# Replacements in a nanobody against a FeoA family protein

The target is a FeoA family protein from Acidithiobacillus: MNSSIISPPEPLFIGDLRPGDHARVLEITGGKIMQQRLGMLGIRRDTLVRVVHGPGKRGAVLQVGGARVALGWGVIQRVRVAIIPTESPHTGEKT

The starting nanobody, numbered sequentially along its chain: EVQLVESGGGLVRAGGSLRLSCAASLRSPSLIIQSIGWFRQDPGKEREFVAAIIWTHGRTSYPDSVKGRFTISKDNARNAVYLQMNNLKPEDTAVYYCAVYVYDRSRSLVSHYWGQGTQVTVSS

The predicted pose of the binder on its target:
């Protein structure tokens, strides 16, 4: 079947998440300056993030590794993500 | 990598109801459903968005043409979604397609998969 006319809803952006969601960064669709600034904050392709506050008109606060990072409304609409489910059995973690 | 099985189509009189089902079979544990939706297409026309649900937190979306009449819901245990279609009109006649948006964790890729479609016919 030809699917080129209309696709399923686009992949999610940070702005589509809810508090507590874990997500993996797929793409930063903003320009090079945005990509560089987010990279300095530890946010790049394949980064795992968790939403701490928001998202909303004031942006969002993410947990990125051991740090919390505040992102503005314009940024959260330009970072594509895939949600990683947190509904898992108990798993031992080793570092 | 993903199989979609649609069911529930058929012939119904205007004002009637139908419930469509779509079950997703994921061939690998690395596949994570992001969203599932329904689209429809009349012969000779473009495919039209009908309903979608974000898998993890259940947020739904609908175009105005079906809002209030159609409801999408999910069953996490079966990786399935349902489209409850009420107060059906002749203009709802179409082939209805299920589509899934999937993230493959092992390859860091997203993909879309389409079902084969199920016919819905609404007679006057």
């Amino acid at each position: 079947m030809n699917s080129s006319i209309i696709s399923p809803p686009e992949p999610l952006f940070i702005g589509d998440l809810r508090p507590g969601d874990h997500a993996r960064v797929l793409e930063i669709t903003g320009g090079k300056i945005m990509q560089q600034r987010l990279g300095m904050l530890g946010i790049r392709r394949d980064t795992l993030v968790r939403v701490v506050h928001g998202p909303g008109k004031r942006g969002a606060v993410l947990q990125v590794g051991g740090a919390r990072v505040a992102l503005g409304w314009g940024v959260i609409q330009r970072v594509r993500v895939a949600i990683i489910p947190t509904e898992s059995p108990h798993t031992g973690e080793k570092t | 990598e993903v199989q979609l099985v649609e069911s529930g189509g058929g012939l119904v009189r205007a004002g009637g109801s139908l419930r469509l089902s779509c079950a997703a079979s994921l061939r690998s544990p690395s596949l994570i459903i992001q969203s599932i939706g329904w689209f429809r297409q009349d012969p000779g026309k473009e495919r039209e968005f009908v309903a979608a649900i974000i898998w993890t937190h259940g947020r739904t979306s609908y175009p105005d043409s079906v809002k209030g009449r159609f409801t999408i819901s999910k069953d996490n245990a079966r990786n399935a979604v349902y489209l409850q279609m009420n107060n059906l009109k002749p203009e709802d006649t179409a082939v209805y397609y299920c589509a899934v948006y999937v993230y493959d964790r092992s390859r860091s890729l997203v993909s879309h998969y389409w079902g084969q479609g199920t016919q819905v016919t609404v007679s006057s």

All structures and changes in binding here come from computation, not from experiment.

## Y103I+H112W

What do Y103I+H112W, both in CDR3, do to the binder?

The mutant scores below the reference, the best design so far, which here is the starting nanobody. Y103 originally lies against target R24, L26, A82 and I84, and H112 against target P8. The mutant cannot be placed reliably, so its contacts are unknown.

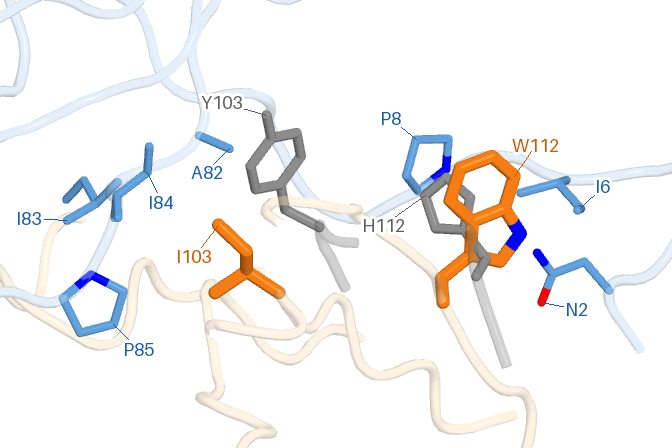
Y103I+H112W, with old side chains gray, new ones orange and target residues, including P8, A82 and I84, blue. Throughout, dashed lines are the polar contacts of just the one model drawn; only those that persist from model to model count as bonds in the text.

## Y103F

Does Y103F, which removes only a hydroxyl, matter?

It scores level with the reference and is not kept. Phenylalanine covers the same target residues as tyrosine, suggesting that the ring does the packing.

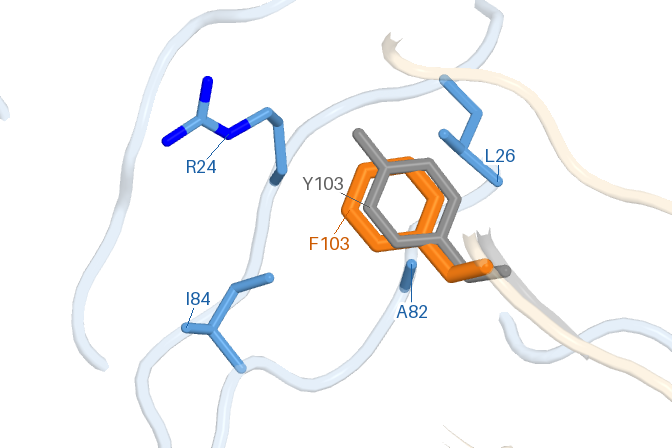
Y103F beside target R24, L26, A82 and I84.

## R59Q+Y103T+S108T

How does R59Q+Y103T+S108T, spanning CDR2 and CDR3, fare?

It is inferior by the score and is dropped. It removes the ring at 103 and the charge that pairs with target D16, and alters a serine hydrogen-bonded to target D46. With no dependable model of the mutant, any of these could be responsible.

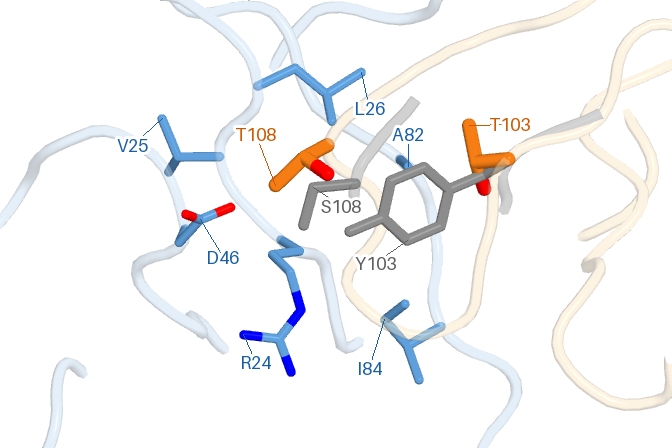
Y103T and S108T laid onto the reference pose, near target R24, L26 and D46.

## Y101I+Y103E+S108A

What comes of Y101I+Y103E+S108A in CDR3?

The predicted effect is negative, and the reference stands. The replacements remove a ring resting on target P11, the hydroxyl bonded to target D46, and the ring at 103. Glutamate may suit the largely nonpolar patch there poorly, though the mutant's position is uncertain.

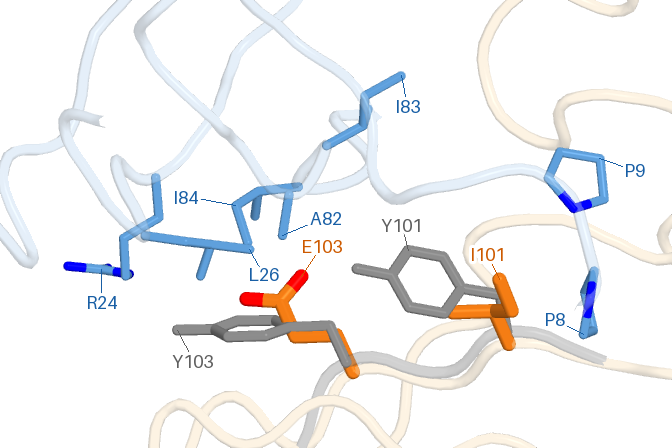
Y103E and Y101I overlaid on the reference pose, with target P9, R24 and L26.

## S35H+Y103V

What if S35H in CDR1 accompanies Y103V?

The pair is expected to hurt and is set aside. S35 only grazes target P9, whereas Y103 covers a surface that valine is probably too short to span. No trustworthy structure emerges, and histidine may share the blame.

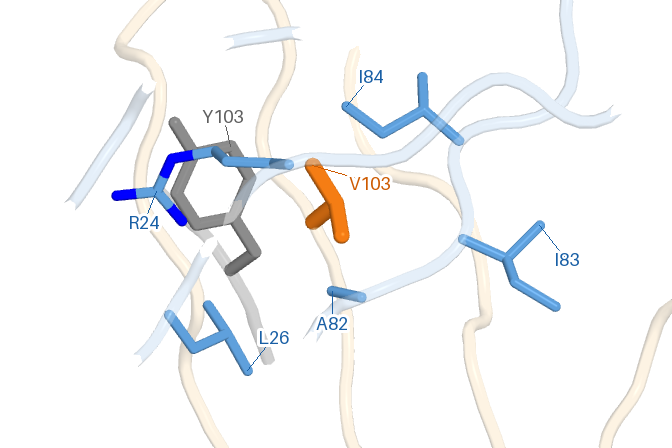
Y103V near target R24, L26, A82 and I84.

## A99L

How does A99L, at the base of CDR3, compare?

It scores below the reference, so alanine stays. Its methyl group sits against target P8. Leucine may be too bulky for that spot, although the mutant's placement is too uncertain to show a clash.

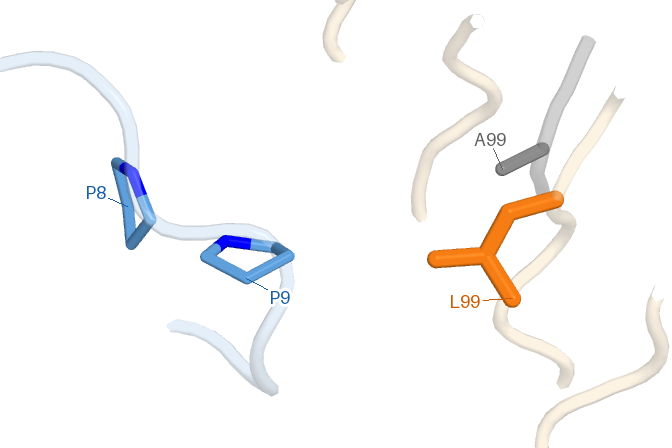
A99L beside target P8 and P9.

## I54V+R59L+Y101F

What follows from I54V+R59L+Y101F, in CDR2 and CDR3?

This mutant is inferior by the score and is discarded. It shortens the side chain touching target L12, removes the salt bridge to target D16 and takes the hydroxyl off the ring at target P11. The lost charge is a plausible cause, but no reliable complex supports that reading.

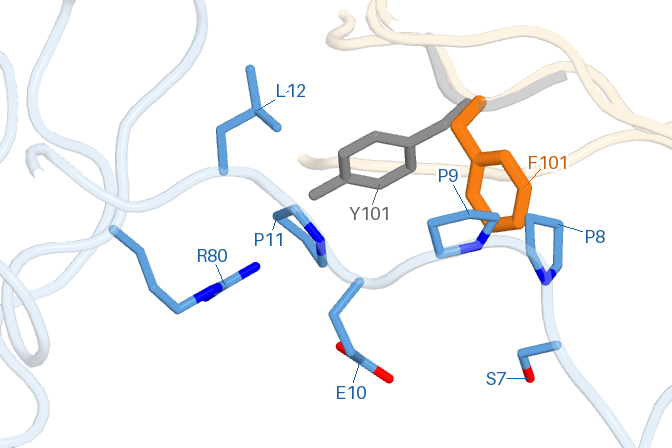
Y101F laid onto the reference pose, along target S7 to L12.

## R105M

What does R105M in CDR3 do?

It is expected to help, and the mutant becomes the reference. Arginine places a positive charge near target R24, while neutral methionine rests on target I84. Relief of repulsion probably contributes, perhaps with the new packing, even though binder A52 loses contact with target P9.

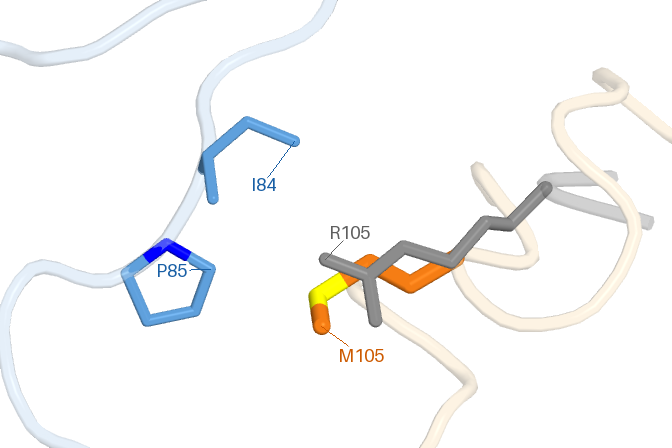
R105M beside target I84 and P85.

## Q34W

How does CDR1 respond to Q34W?

The mutant scores far below the reference and is dropped. Glutamine fits against target A82 and hydrogen-bonds to the backbone of target I83. The much larger tryptophan probably cannot reproduce that geometry, and the modelling finds no convincing arrangement for it.

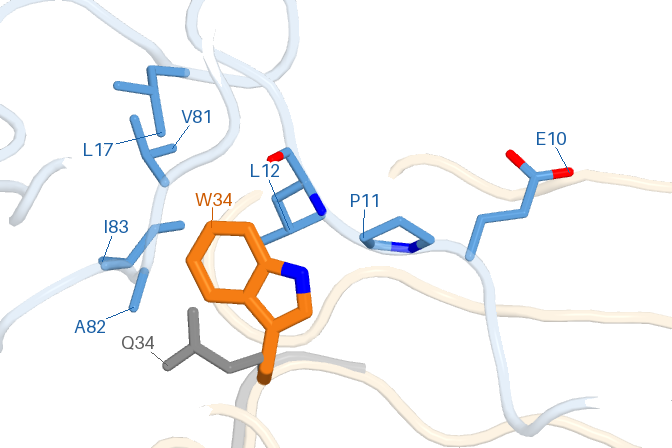
Q34W overlaid on the reference pose, among target L12, A82 and I83.

## S35K+Y101L

What happens with S35K+Y101L, in CDR1 and CDR3?

The predicted effect is positive, and both replacements carry forward. Serine merely brushes target P9 and E10, but lysine reaches the E10 backbone and forms a hydrogen bond. Leucine trades tyrosine's packing on target P11 for light contact along P9 to L12. The new bond is the likelier benefit, though neither replacement is tested alone.

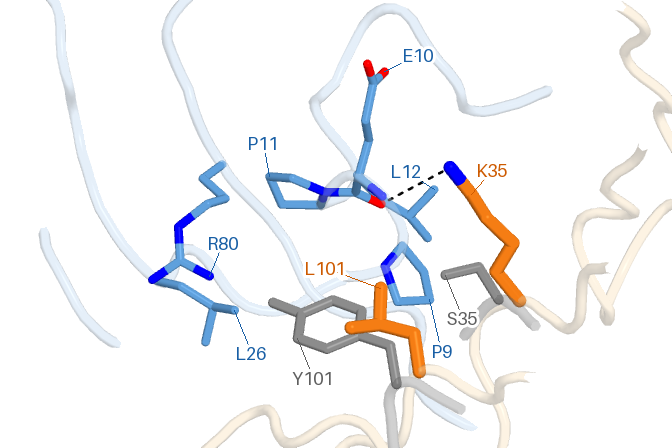
S35K+Y101L along target P9, E10, P11 and L12.

## M105T

Does M105T in CDR3 make a difference?

The predicted effect is neutral, so methionine stays. In the current reference it only skims target P85, and threonine finds no lasting partner, while binder H112 loses target P9. This suggests that shedding the charge at 105 matters more than methionine's packing.

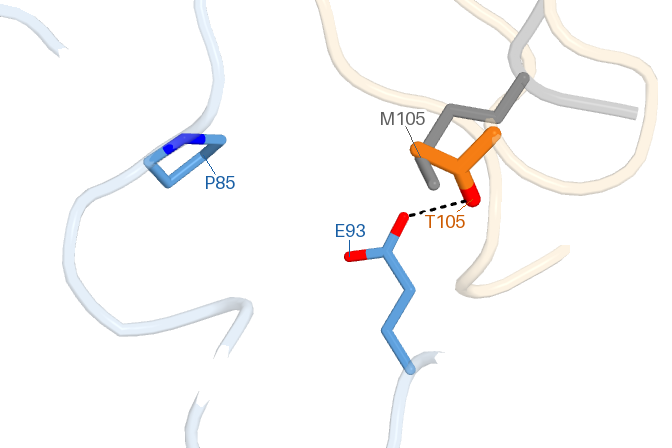
M105T with target P85 and E93.

## L101G+S108G

What about L101G+S108G, which puts glycines into CDR3?

The mutant scores about the same and is not adopted. L101 touches the target only lightly, and S108 has no stable contact in this reference, so there seems little to lose. G101 grazes target P9 and G108 target L26, while binder K35 settles against P9.

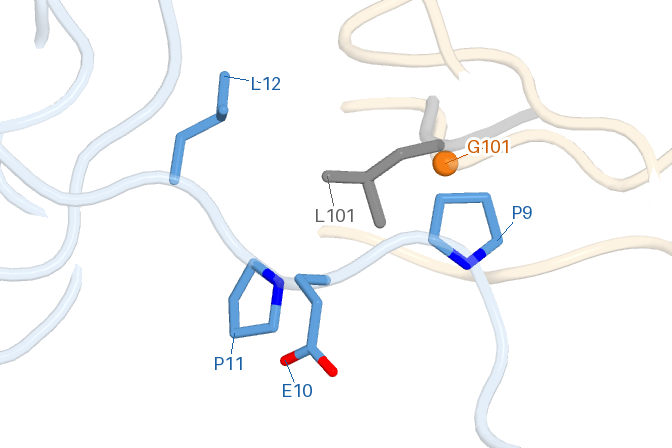
L101G beside target P9 to L12.

## K35R+T56S

Where does K35R+T56S, in CDR1 and CDR2, land?

It is level with the reference, which stays. Arginine keeps the bond to the target E10 backbone and adds a salt bridge to target D16. Serine, like threonine, rests on target I83, and binder W114 gains target I6 and S7. The contacts do not explain why these additions bring no benefit.

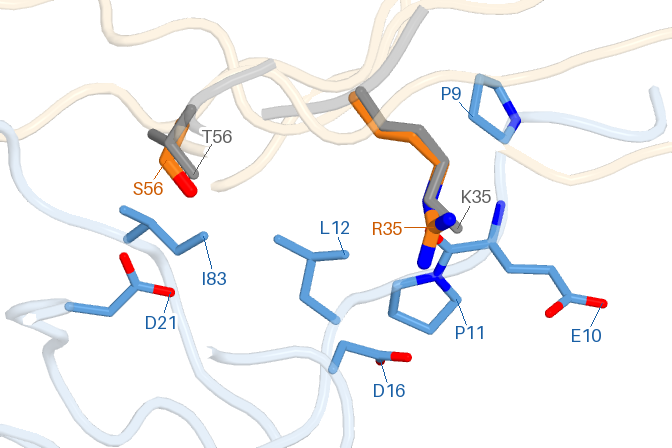
K35R+T56S with target E10, D16 and I83.

## T56I

What does T56I do in CDR2?

It is expected neither to help nor to hurt, and threonine remains. Both side chains lie against target I83, so extra nonpolar bulk apparently adds little.

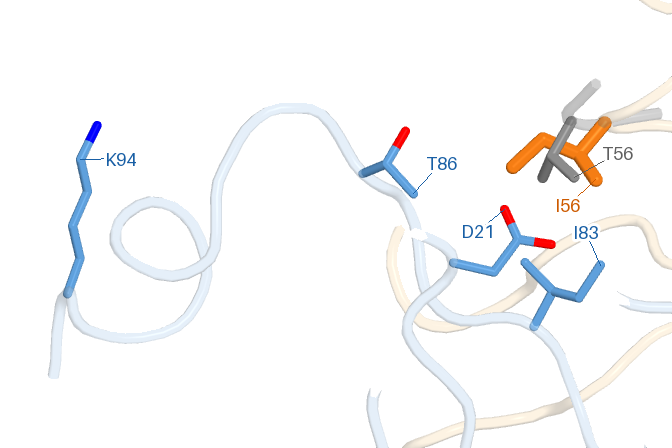
T56I near target D21 and I83.

## R59Y+H112F

How does R59Y+H112F, in CDR2 and CDR3, turn out?

It is expected to hurt and is not kept. R59 holds target D16 through packing, a salt bridge and a bond to its backbone. Tyrosine only brushes target R18, and the binder shifts. Since F112 retains histidine's contacts with target P8 and P9, losing D16 is the likelier cause, despite the removal of a like charge near R18.

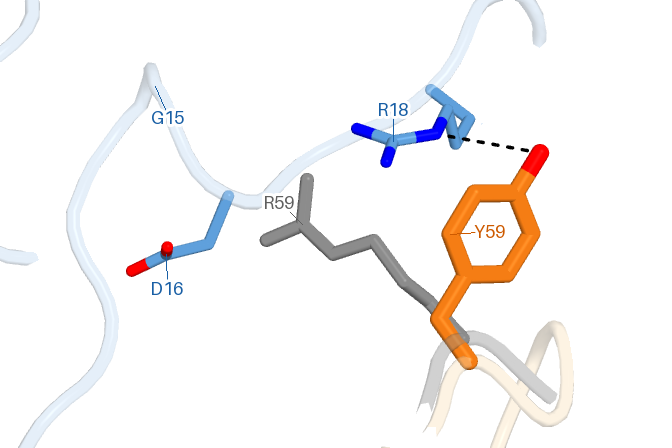
R59Y beside target G15, D16 and R18.

## K35S+T56N+H112N

What results from K35S+T56N+H112N, one replacement in each CDR?

The mutant is far inferior by the score and is discarded. Serine loses the bond to the target E10 backbone, N112 keeps target P8 but loses P9, and the binder moves. New contacts, from N56 to target D21 and from L101 to target P9, apparently cannot compensate. This fits an important role for position 35 without isolating it.

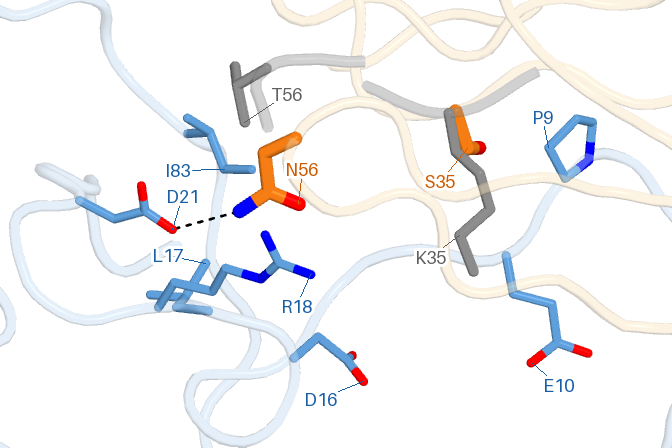
T56N and K35S with target P9, E10, D21 and I83.

## T56A+Y103F

What is the effect of T56A+Y103F, in CDR2 and CDR3?

The pair scores above the reference and is carried forward. Alanine still meets target I83. Phenylalanine exchanges tyrosine's hydrogen bond to target R24 for packing against it, and new hydrogen bonds join the M105 backbone to R24 and S108 to target D46. CDR3 may sit better, but Y103F alone is neutral in the starting design, so the credit remains unassigned.

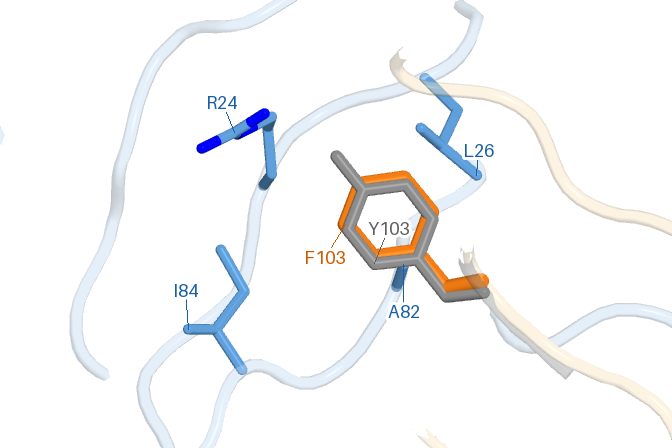
Y103F against target R24, L26, A82 and I84.

## H57N+H112S

Does H57N+H112S, in CDR2 and CDR3, change the prediction?

The score is essentially unchanged, and the reference stays. Asparagine keeps histidine's contacts with target D16 and R18, adding hydrogen bonds to target D21 and, through its own backbone, to R18. Position 112 swaps target P8 for P9, and binder R59 stops packing against D16. Gains and losses may cancel.

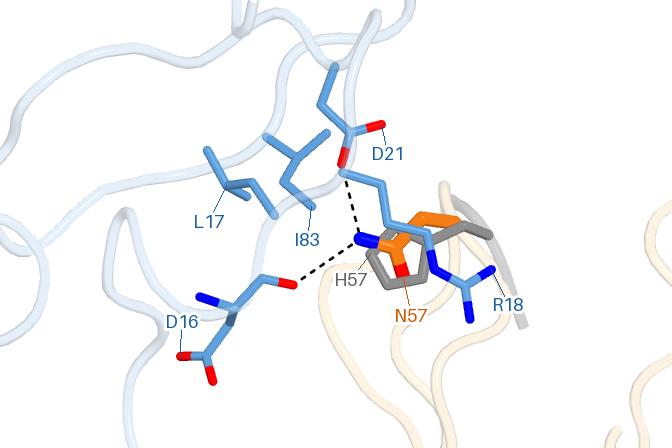
H57N among target D16, R18 and D21.

## K35R+H57N+V110T

How does K35R+H57N+V110T, spread across the CDRs, fare?

It is superior by the score and becomes the reference. R35 bonds to the backbone of target P11 as well as E10, lies against L12 and forms a salt bridge to D16, while binder R59 loses its own. N57 again adds bonds to target R18 and D21. T110 touches target L26 more lightly than valine does. K35R and H57N each appear earlier in neutral mutants, so the gain may reflect their combination or V110T.

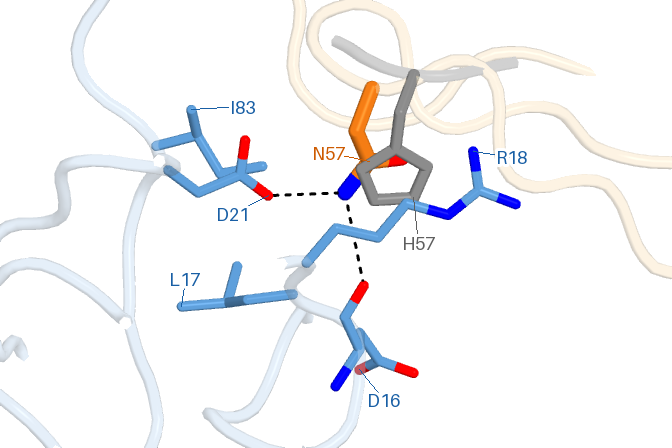
H57N with target D16, R18, D21 and I83.

## The resulting design

The best design overall carries S35R+T56A+H57N+Y101L+Y103F+R105M+V110T. It scores far above the starting nanobody, and its interface is predicted with confidence.

Its sequence: EVQLVESGGGLVRAGGSLRLSCAASLRSPSLIIQRIGWFRQDPGKEREFVAAIIWANGRTSYPDSVKGRFTISKDNARNAVYLQMNNLKPEDTAVYYCAVLVFDMSRSLTSHYWGQGTQVTVSS

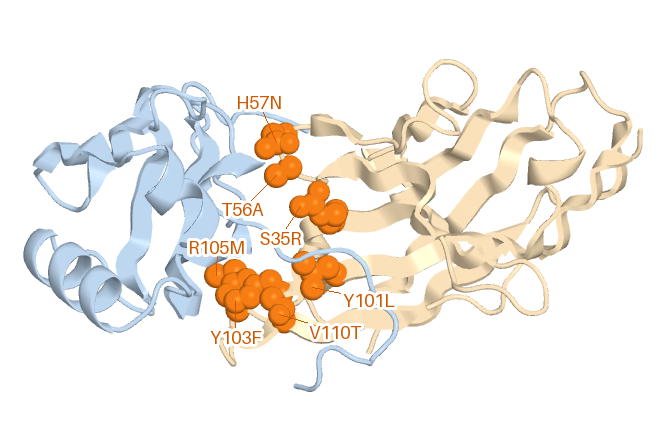
The whole complex, with the target pale blue, the binder pale orange and side chains that differ from the start as orange spheres.

## What does this target want from a binder?

The predictions favor polar side chains that reach the target's exposed backbone: glutamine at 34 for target I83, and lysine or arginine at 35 for target E10. Around target D16, R18 and D21, they favor binder R35, N57 and R59 together.

They also favor an aromatic ring at 103 across target R24, L26, A82 and I84, and a close fit of binder F39, A99, H112 and W114 around target P8 and P9. Position 105 does better uncharged, while 56 accepts several sizes and 101 needs no ring once lysine occupies 35.

They argue against bulky replacements at 34 or 99 and arginine at 105, beside target R24. Every mutant lacking R59 or the ring at 103 also scores lower, although each carries other replacements too.